# Substitutions in a nanobody against ferredoxin:thioredoxin reductase

The target was ferredoxin:thioredoxin reductase: MNPDKRKEALRYFFQRVIEPLGYKFSPDKEMVDFLLEQEVKLEQKHGIPYCPCQPIIGEREEDIKIICPCIPFHRKHFDAMKRCWCNLYVHKDVTEPNKLKQIPITEIEGL

The starting nanobody, numbered sequentially along its chain, was: EVQLVESGGGVVQPGGSLRLSCAASGFGGNILSNYWYRQAAGIERELIASIGMGGRADYVKSVKGRFTISRDNSENTMYLQMNSLRAEDTGLYYCATSPEIVGDDESDLHWGQGTLVTVSS

Structure prediction before any mutation:
Amino acid sequence: MNPDKRKEALRYFFQRVIEPLGYKFSPDKEMVDFLLEQEVKLEQKHGIPYCPCQPIIGEREEDIKIICPCIPFHRKHFDAMKRCWCNLYVHKDVTEPNKLKQIPITEIEGL
Amino acid sequence: EVQLVESGGGVVQPGGSLRLSCAASGFGGNILSNYWYRQAAGIERELIASIGMGGRADYVKSVKGRFTISRDNSENTMYLQMNSLRAEDTGLYYCATSPEIVGDDESDLHWGQGTLVTVSS
């Protein structure tokens, strides 16, 4: 399949998954395009569009947690940050994605 | 231009601990993955730990449970805490970083100069 056509198919599919969860693609369109290109490469290599910024360990129970979009597995953490790990997805109300920071998991405890 | 500077190497007795640091500068985009490699005399460089932007880590069997990789994204710094050191851990330790897919092709990595760890009584 043409990589550009596959990228747009993944974009469409991911959009439909994240919108009911209250998320959208980041307004940083060039970064989003780059990350989706990485998703196509990951899907071609592994058969699954894994997260482009987290290691694949080779253990099924751990690796299912990083299948893109991984929002349900990390819901509390992502809601606190208003973003996913690599900033591909941001909460629907975010307008300045570059101001979002990652929060260590220890600071999330108690949410 | 990306530059990686390792520090924290030294001489330590078996069973001791060291903490290596890797400071990145000049990186204009996202750092997707960070790695530690090591090279003992006479053998090929080996990947020993990797960490992603979200803090998910993976280790080779020989260091798992003894070494801990971590990163501070606000300082663009990665660490390797090495505990229960053994003579076989002696070697030159390199940090590496990738702006692309985690744990992929070594030819696309940016490398530091290395820091020497010697485990000797």
């Amino acid at each position: 399949m043409n990589p550009d056509k596959r990228k747009e198919a993944l974009r469409y599919f991911f959009q439909r998954v994240i919108e009911p969860l209250g998320y959208k693609f980041s307004p940083d369109k060039e970064m989003v395009d780059f990350l989706l290109e990485q998703e196509v490469k990951l899907e071609q290599k592994h058969g699954i569009p894994y997260c482009p910024c987290q290691p694949i360990i080779g253990e099924r129970e751990e690796d299912i947690k990083i299948i893109c979009p991984c929002i349900p597995f990390h819901r509390k953490h992502f809601d606190a940050m208003k973003r996913c790990w690599c900033n591909l997805y941001v909460h629907k109300d975010v307008t300045e994605p570059n101001k979002l920071k990652q929060i260590p998991i220890t600071e999330i405890e108690g949410l | 231009e990306v530059q990686l500077v390792e520090s924290g190497g030294g001489v330590v007795q078996p069973g001791g601990s060291l903490r290596l640091s890797c400071a990145a500068s000049g990186f204009g985009g996202n750092i997707l993955s960070n790695y530690w490699y090591r090279q003992a005399a006479g053998i090929e460089r080996e990947l020993i730990a990797s960490i992603g932007m979200g803090g998910r880590a993976d280790y080779v069997k020989s260091v798992k449970g003894r070494f801990t990789i971590s990163r501070d994204n606000s300082e663009n710094t990665m660490y390797l805490q090495m505990n229960s050191l053994r003579a076989e851990d002696t070697g030159l330790y390199y940090c590496a970083t990738s702006p692309e897919i985690v744990g992929d092709d070594e030819s696309d990595l940016h490398w530091g100069q290395g820091t020497l760890v010697t485990v000797s009584s």

All structures and outcomes here were computed rather than measured, and real binding may differ.

## CDR2 and the target's Cys53 loop

Owing to p.Arg56Lys and p.Asp58Glu in CDR2, the predicted complex weakened relative to the starting design, the initial reference. Binder Arg56 had lain along the target's Gln54–Ile57 loop and Ile66, hydrogen-bonding to the Pro55 and Glu62 backbones and pairing with Asp63, while binder Asp58 had touched target Ile57. The variant could not be placed reliably. Both charges were conserved, so shape or hydrogen-bond geometry probably mattered.

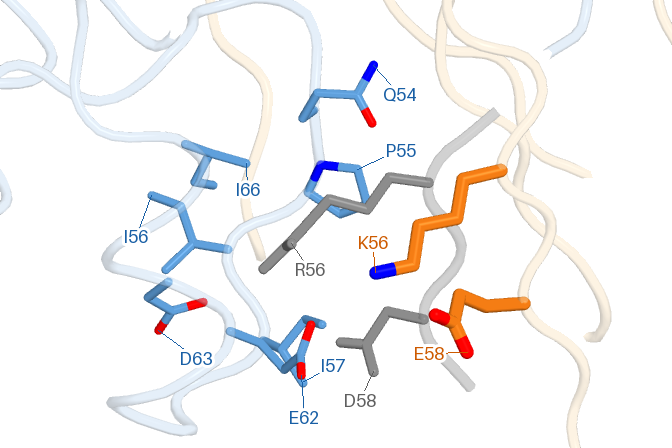
Substitutions p.Arg56Lys and p.Asp58Glu are shown with old side chains gray, new ones orange, and target residues, including Pro55, Ile57 and Asp63, blue. Each close-up shows one of several predicted models, with close polar atoms joined by dashes; a bond that most other predictions lack is treated as absent in the text.

With p.Asn30Arg in CDR1 and p.Gly54Tyr in CDR2, the design was predicted to underperform the reference by a wide margin. Binder Asn30 had only grazed target Met31, whereas the binder's Gly54 backbone had hydrogen-bonded to target Gln54. No dependable arrangement emerged. An aromatic ring may not have fitted where glycine approached so closely, although neither substitution was tested alone.

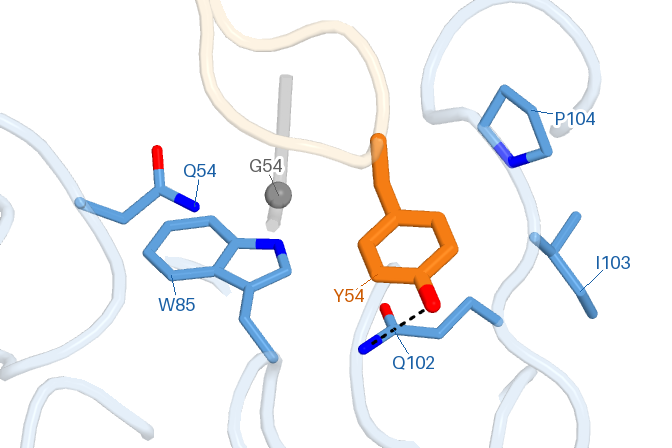
Substitution p.Gly54Tyr is shown with target Gln54, Trp85 and Gln102.

The p.Gly52Ala and p.Val102Ile variant looked like a step backward in the prediction. Binder Gly52 had skirted target Cys53, Gln54 and Pro55, against which Val102 of CDR3 had rested. Each substitution added just one carbon, yet the binding geometry became uncertain, suggesting little spare room beside this loop.

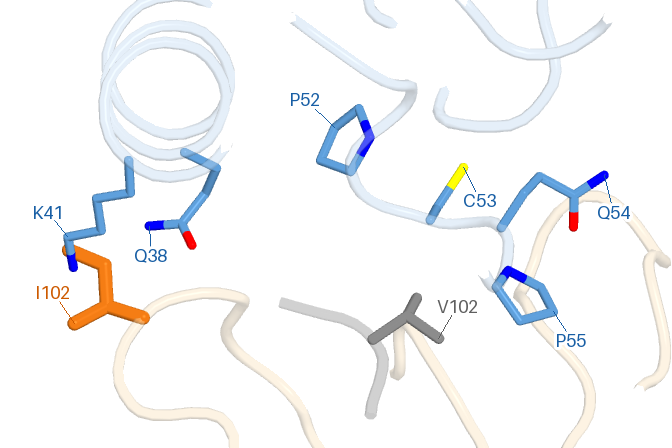
Substitution p.Val102Ile is overlaid on the reference pose beside target Cys53, Gln54 and Pro55.

## Charged contacts and the loop's surroundings

For the CDR3 variant p.Glu100Gln and p.Asp104Ser, binding was expected to be on par with the reference. Binder Glu100 and Asp104 had formed salt bridges with target Lys41 and Lys45, respectively. Afterwards, Gln100 merely brushed target Phe34 and Gln38, and Ser104 had no lasting partner. The bridges apparently contributed little, as is common when water competes for charges. The reference was kept.

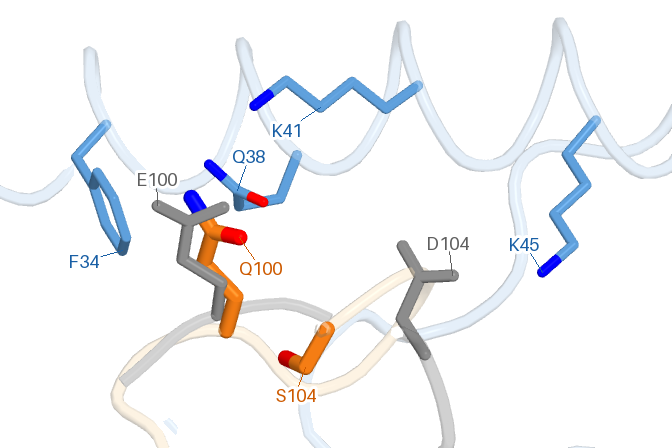
Substitutions p.Glu100Gln and p.Asp104Ser are shown with target Phe34, Gln38, Lys41 and Lys45.

With p.Met53Arg and p.Asp58Lys, predicted affinity was maintained. Binder Met53 had nestled against target Cys53 and Cys86, its backbone hydrogen-bonding to Cys53 and Gln102. Arginine gave up these contacts and approached the like charge of target Arg83. Binder position 58 traded packing on target Ile57 for a hydrogen bond to the target's Ile56 backbone. Loss and gain may have cancelled, and neither substitution was retained.

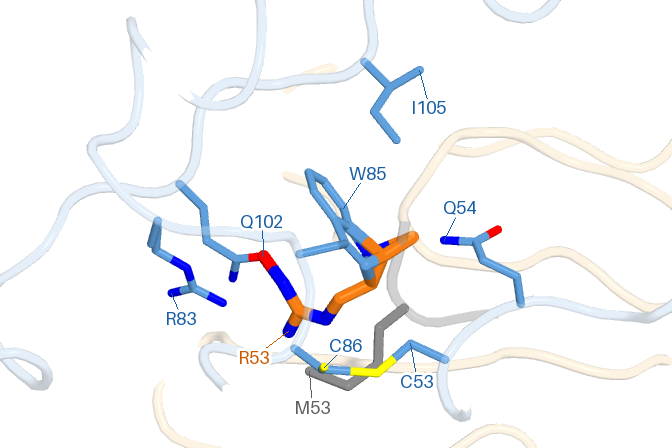
Substitution p.Met53Arg is shown with target Cys53, Arg83 and Cys86.

The modelled interaction of the p.Ala57Tyr and p.Val102Gln variant lost strength against the reference. Binder Ala57 had made only glancing contact with target Pro55 and Ile57, while binder Val102 had offered the Cys53 loop a compact, nonpolar surface. Added bulk or polarity could have disturbed this fit, but the new structure was too uncertain to tell.

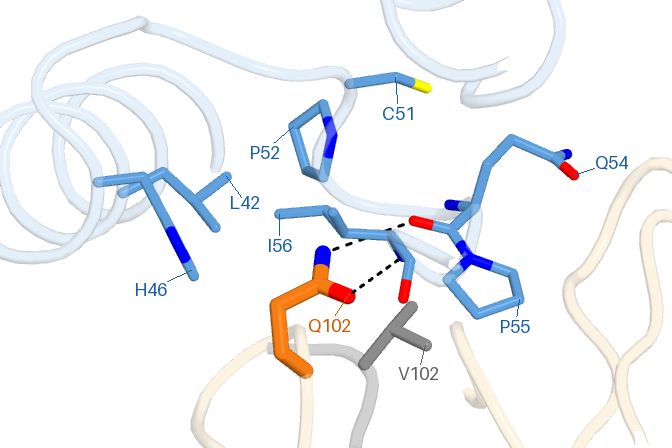
Substitution p.Val102Gln is shown with target Leu42, Pro52 and Pro55.

Owing to p.Asn30Val and p.Gly52Arg, the computed complex weakened. The original binder residues had scarcely reached target Met31 and the Cys53 loop, respectively, and the variant had no well-defined placement. With so little contact to lose, crowding by the long arginine was a plausible cause.

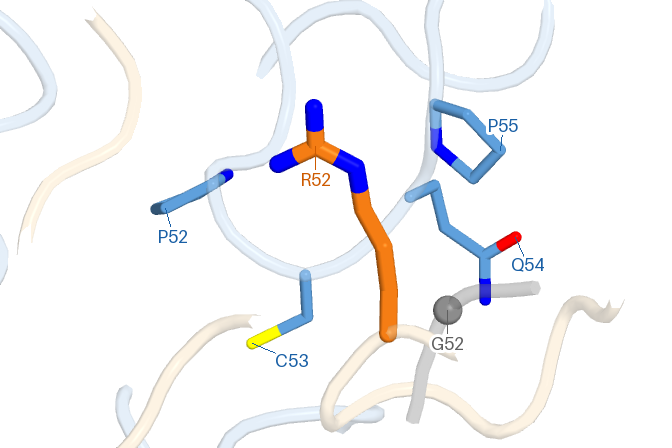
Substitution p.Gly52Arg is shown with target Pro52 through Pro55.

## Across the target's loops and helical face

The pair p.Gly54Ser and p.Ile101Val was predicted to outperform the reference. Where glycine had offered a backbone hydrogen bond, binder Ser54 still bonded to target Gln54, but also met Trp85 and Ile105 and bonded to the Ile105 backbone. In CDR3, Val101 preserved isoleucine's contacts with target Gln38 and Leu42, adding Pro52 and a backbone hydrogen bond to Gln38. Binder Leu32 lost touch with target Cys53. Small side chains may have allowed closer seating, and both were carried into the new reference.

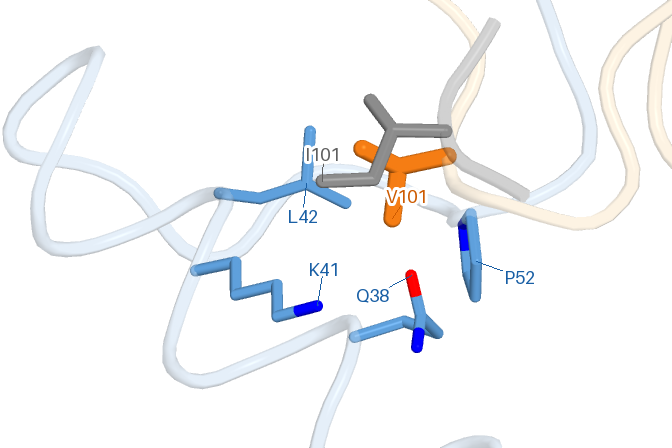
Substitution p.Ile101Val is shown with target Gln38, Leu42 and Pro52.

The p.Asn30Arg and p.Gly52Ala variant looked like an improvement in the prediction. Binder position 30, previously without a steady partner, now lay against target Met31 and Phe34, nonpolar residues suited to arginine's long stem. Ala52, like glycine, hardly met the target. Binder Ser54 gained a backbone hydrogen bond with target Cys53 but lost its bond to Gln54, and binder Arg56 lost its packing on target Gln54 and bond to Pro55. This variant became the reference. Both substitutions had appeared in poorer variants, so their partners or background probably explained those setbacks.

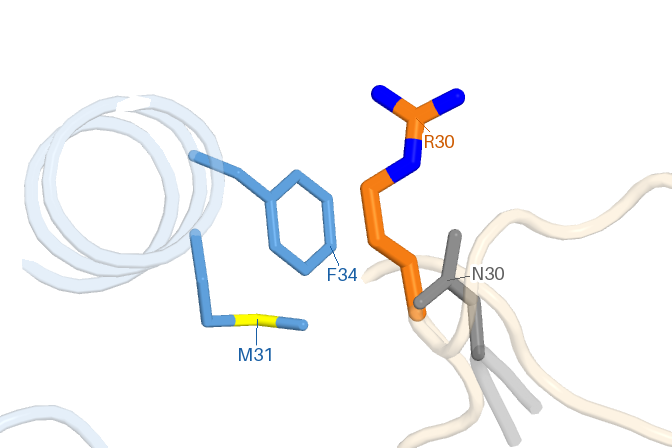
Substitution p.Asn30Arg is shown with target Met31 and Phe34.

## CDR1 near the target's Phe34, CDR2 near its Cys53

For p.Gly29Asn with p.Ser33Val, binding was expected to be far weaker than the reference's. Binder Asn29 pressed on target Met31, which glycine had only skimmed, while position 33 remained without steady contact. Binder Arg30 lost target Met31, binder Met53 lost its backbone bond to target Cys53, and binder Val101 exchanged target Lys41 for Pro52. These scattered changes suggested that a reshaped CDR1 had shifted the interface.

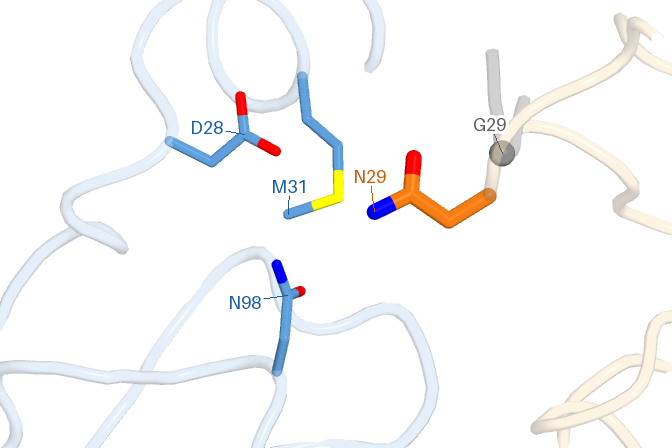
Substitution p.Gly29Asn is shown with target Asp28, Met31 and Asn98.

With p.Gly28Ser and p.Leu32Tyr, predicted affinity decreased sharply. Binder Gly28 had sat at the fringe of target Met31, and binder Leu32 had fitted against target Phe34, Gln38 and Pro52. No trustworthy complex resulted. Losing glycine's backbone freedom or burying tyrosine's hydroxyl could have been responsible.

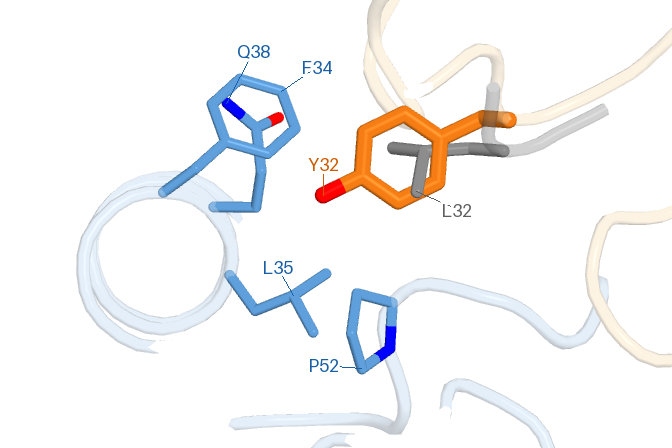
Substitution p.Leu32Tyr is shown with target Phe34, Leu35, Gln38 and Pro52.

The modelled interaction of the p.Arg30Lys and p.Gly55Asn variant lost strength against the reference. Binder Lys30 kept target Phe34 but left Met31 and formed a salt bridge with target Glu30. Binder Asn55 hydrogen-bonded to target Gln102, where glycine had grazed Pro104 and Ile105. Binder Met53 also bonded to Gln102, but CDR2 lost its Ile105 contacts and the backbone bond from Met53 to target Cys53. The new polar contacts apparently did not compensate.

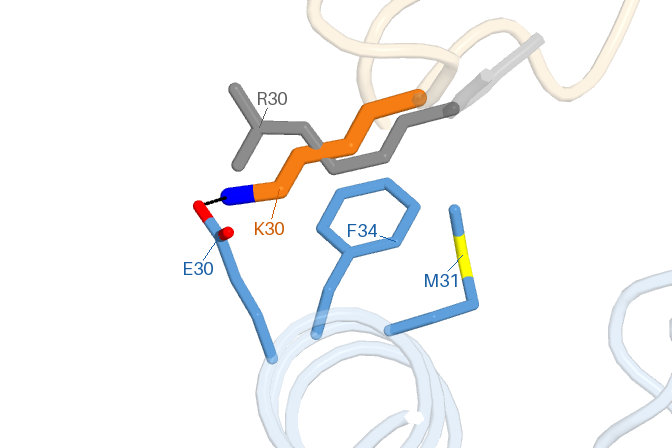
Substitution p.Arg30Lys is shown with target Glu30, Met31 and Phe34.

Owing to p.Leu32Tyr and p.Ala52Asp, the predicted complex weakened greatly. Tyrosine again replaced the leucine beside target Phe34, and a carboxylate replaced the methyl group bordering the target's Cys53 loop. The new contacts could not be established, but confining an unpaired charge there would probably have been costly.

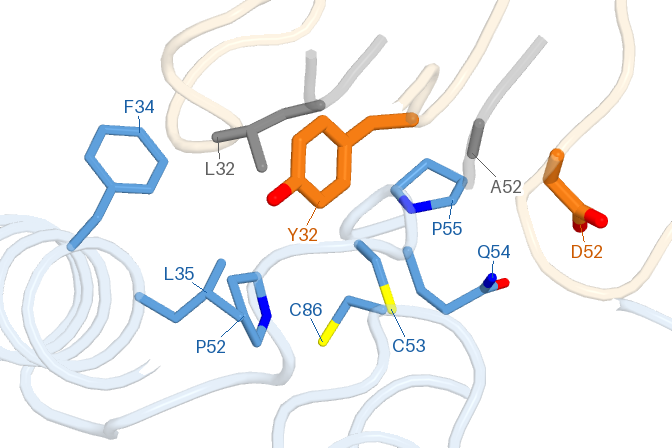
Substitutions p.Leu32Tyr and p.Ala52Asp are shown with target Phe34, Pro52, Cys53 and Gln54.

The combination of p.Met53Arg and p.Glu100Asp was predicted to underperform the reference. Binder Arg53 still touched target Cys53 and Cys86, but exchanged the Cys53 backbone bond for one to Gln102 and again neared target Arg83. Binder Asp100 kept the salt bridge to target Lys41. Although CDR3 gained packing, binder Ser54 lost target Ile105 and binder Arg30 lost target Met31. Repulsion may have unsettled CDR2, this time without Lys58 to offset it.

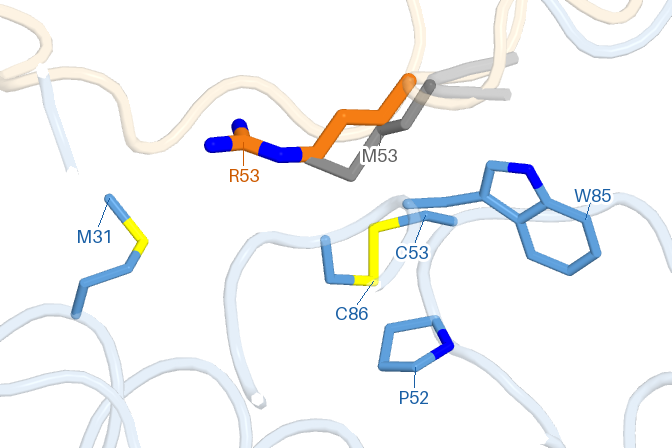
Substitution p.Met53Arg is shown with target Cys53, Trp85 and Cys86.

The p.Gly28Ile and p.Ala52Asn variant looked like a large step backward in the prediction. Binder Gly28 had been marginal to target Met31, as had binder Ala52 to the Cys53 loop, yet enlarging them left no credible docking arrangement. Their value probably lay in being small.

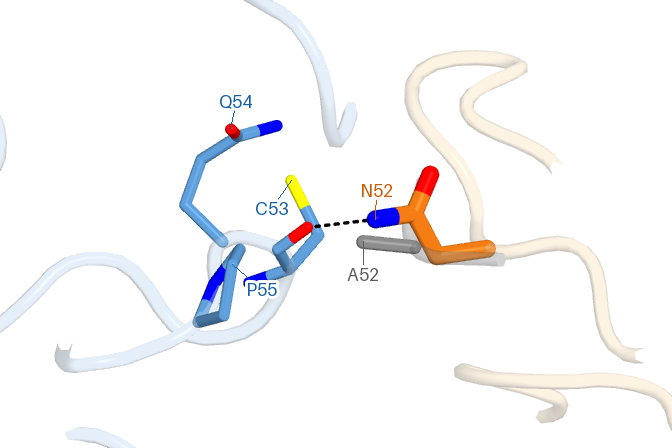
Substitution p.Ala52Asn is shown with target Cys53, Gln54 and Pro55.

For p.Arg30Asp with p.Ser54His, binding was expected to be much weaker than the reference's. Binder Arg30 had covered target Met31 and Phe34, and binder Ser54 had been tucked among target Cys53, Gln54, Trp85 and Ile105. The variant's placement was unresolved. Aspartate lacked arginine's reach, and histidine, like tyrosine earlier, may have overfilled position 54.

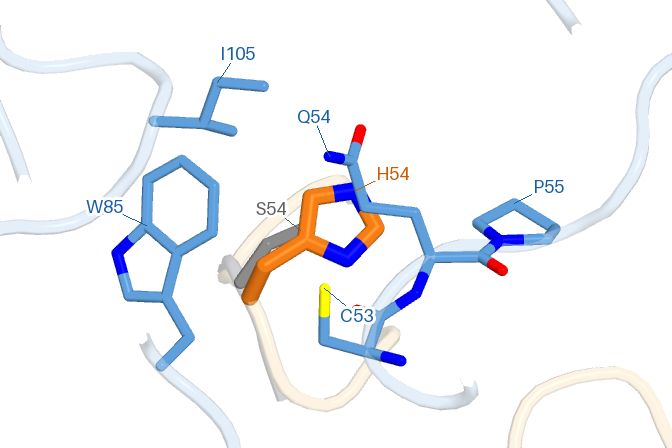
Substitution p.Ser54His is overlaid on the reference pose beside target Cys53, Trp85 and Ile105.

## CDR3 and the target's helical face

With p.Pro99Thr and p.Glu100Asp, predicted affinity increased. Binder Thr99 remained peripheral, brushing target Gln38 as well as Phe34. The shorter Asp100 moved its packing from target Gln38 to Lys41 and preserved the salt bridge. Binder Val102 also reached Lys41, while binder Leu32 left target Gln38. Since Asp100 had also appeared in a poorer variant, removing proline's constraint or retaining Met53 may have mattered. Both substitutions entered the reference.

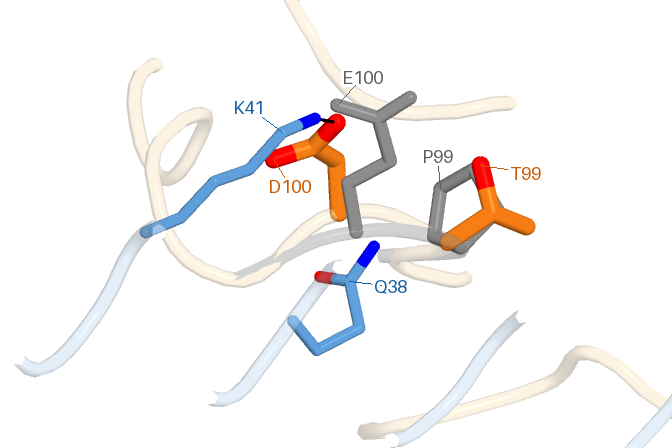
Substitutions p.Pro99Thr and p.Glu100Asp are shown with target Gln38 and Lys41.

The modelled interaction of the p.Leu32Phe and p.Asp104Glu variant kept the strength of the reference. Binder Phe32 extended leucine's contact with target Phe34 to Leu35, Gln38 and Pro52, and binder Glu104 formed a salt bridge with target Lys45 that aspartate no longer made. Binder Val102 gained target Lys45, while binder Val101 lost target Lys41. The contacts did not explain the lack of benefit, and the reference stood.

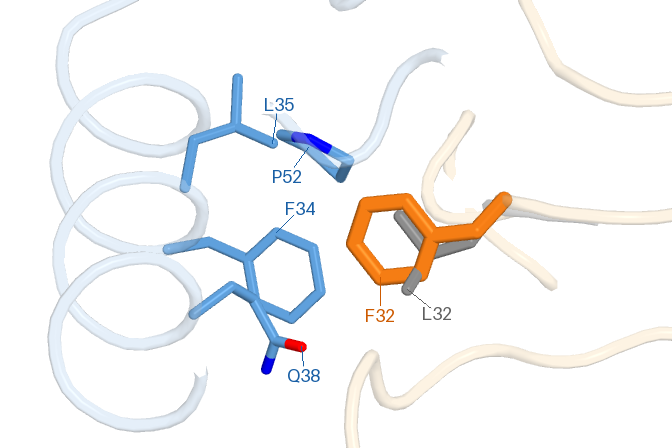
Substitution p.Leu32Phe is shown with target Phe34, Leu35, Gln38 and Pro52.

## The whole interface

The best design, predicted to be far better than the start, carried p.Asn30Arg, p.Gly52Ala, p.Gly54Ser, p.Pro99Thr, p.Glu100Asp and p.Ile101Val: EVQLVESGGGVVQPGGSLRLSCAASGFGGRILSNYWYRQAAGIERELIASIAMSGRADYVKSVKGRFTISRDNSENTMYLQMNSLRAEDTGLYYCATSTDVVGDDESDLHWGQGTLVTVSS

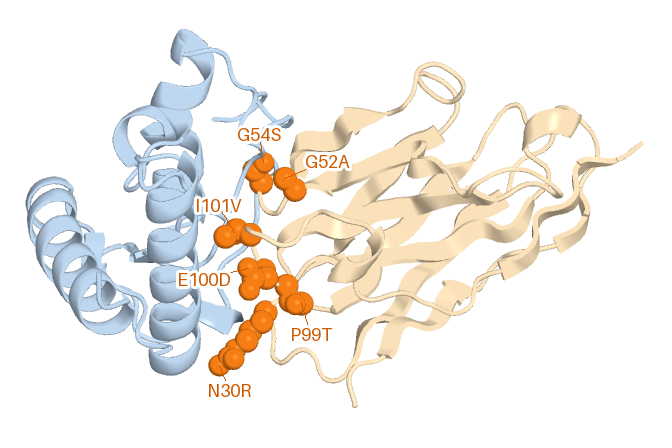
The final complex is shown with the target pale blue, the binder pale orange, and side chains differing from the start as orange spheres.

Because substitutions came in pairs, preferences at single positions remained inferences. Against the target's loops, the predictions favored a close-fitting CDR2: nonpolar Met53 on target Cys53 and Cys86, small Ser54 sharing backbone hydrogen bonds with target Cys53 and Ile105, and Arg56 along target Pro55 and Ile57. Framework Asn73 added a hydrogen bond to target Gln102.

On the helical face, they favored long Arg30 and hydrophobic leucine or phenylalanine at binder position 32, both against target Phe34. In CDR3, they favored compact Val101 among target Gln38, Leu42 and Pro52, with Asp100, preceded by Thr99, and Val102 on target Lys41. A salt bridge to target Lys45 appeared dispensable.

The predictions disfavored variants with anything larger than alanine at binder position 52, rings at 54, tyrosine at 32, or replacements for Gly28, Gly29 or Val102, and positive charge near target Arg83 brought no gain. Above all, they favored snug packing and intact backbone hydrogen bonds over added bulk or extra salt bridges.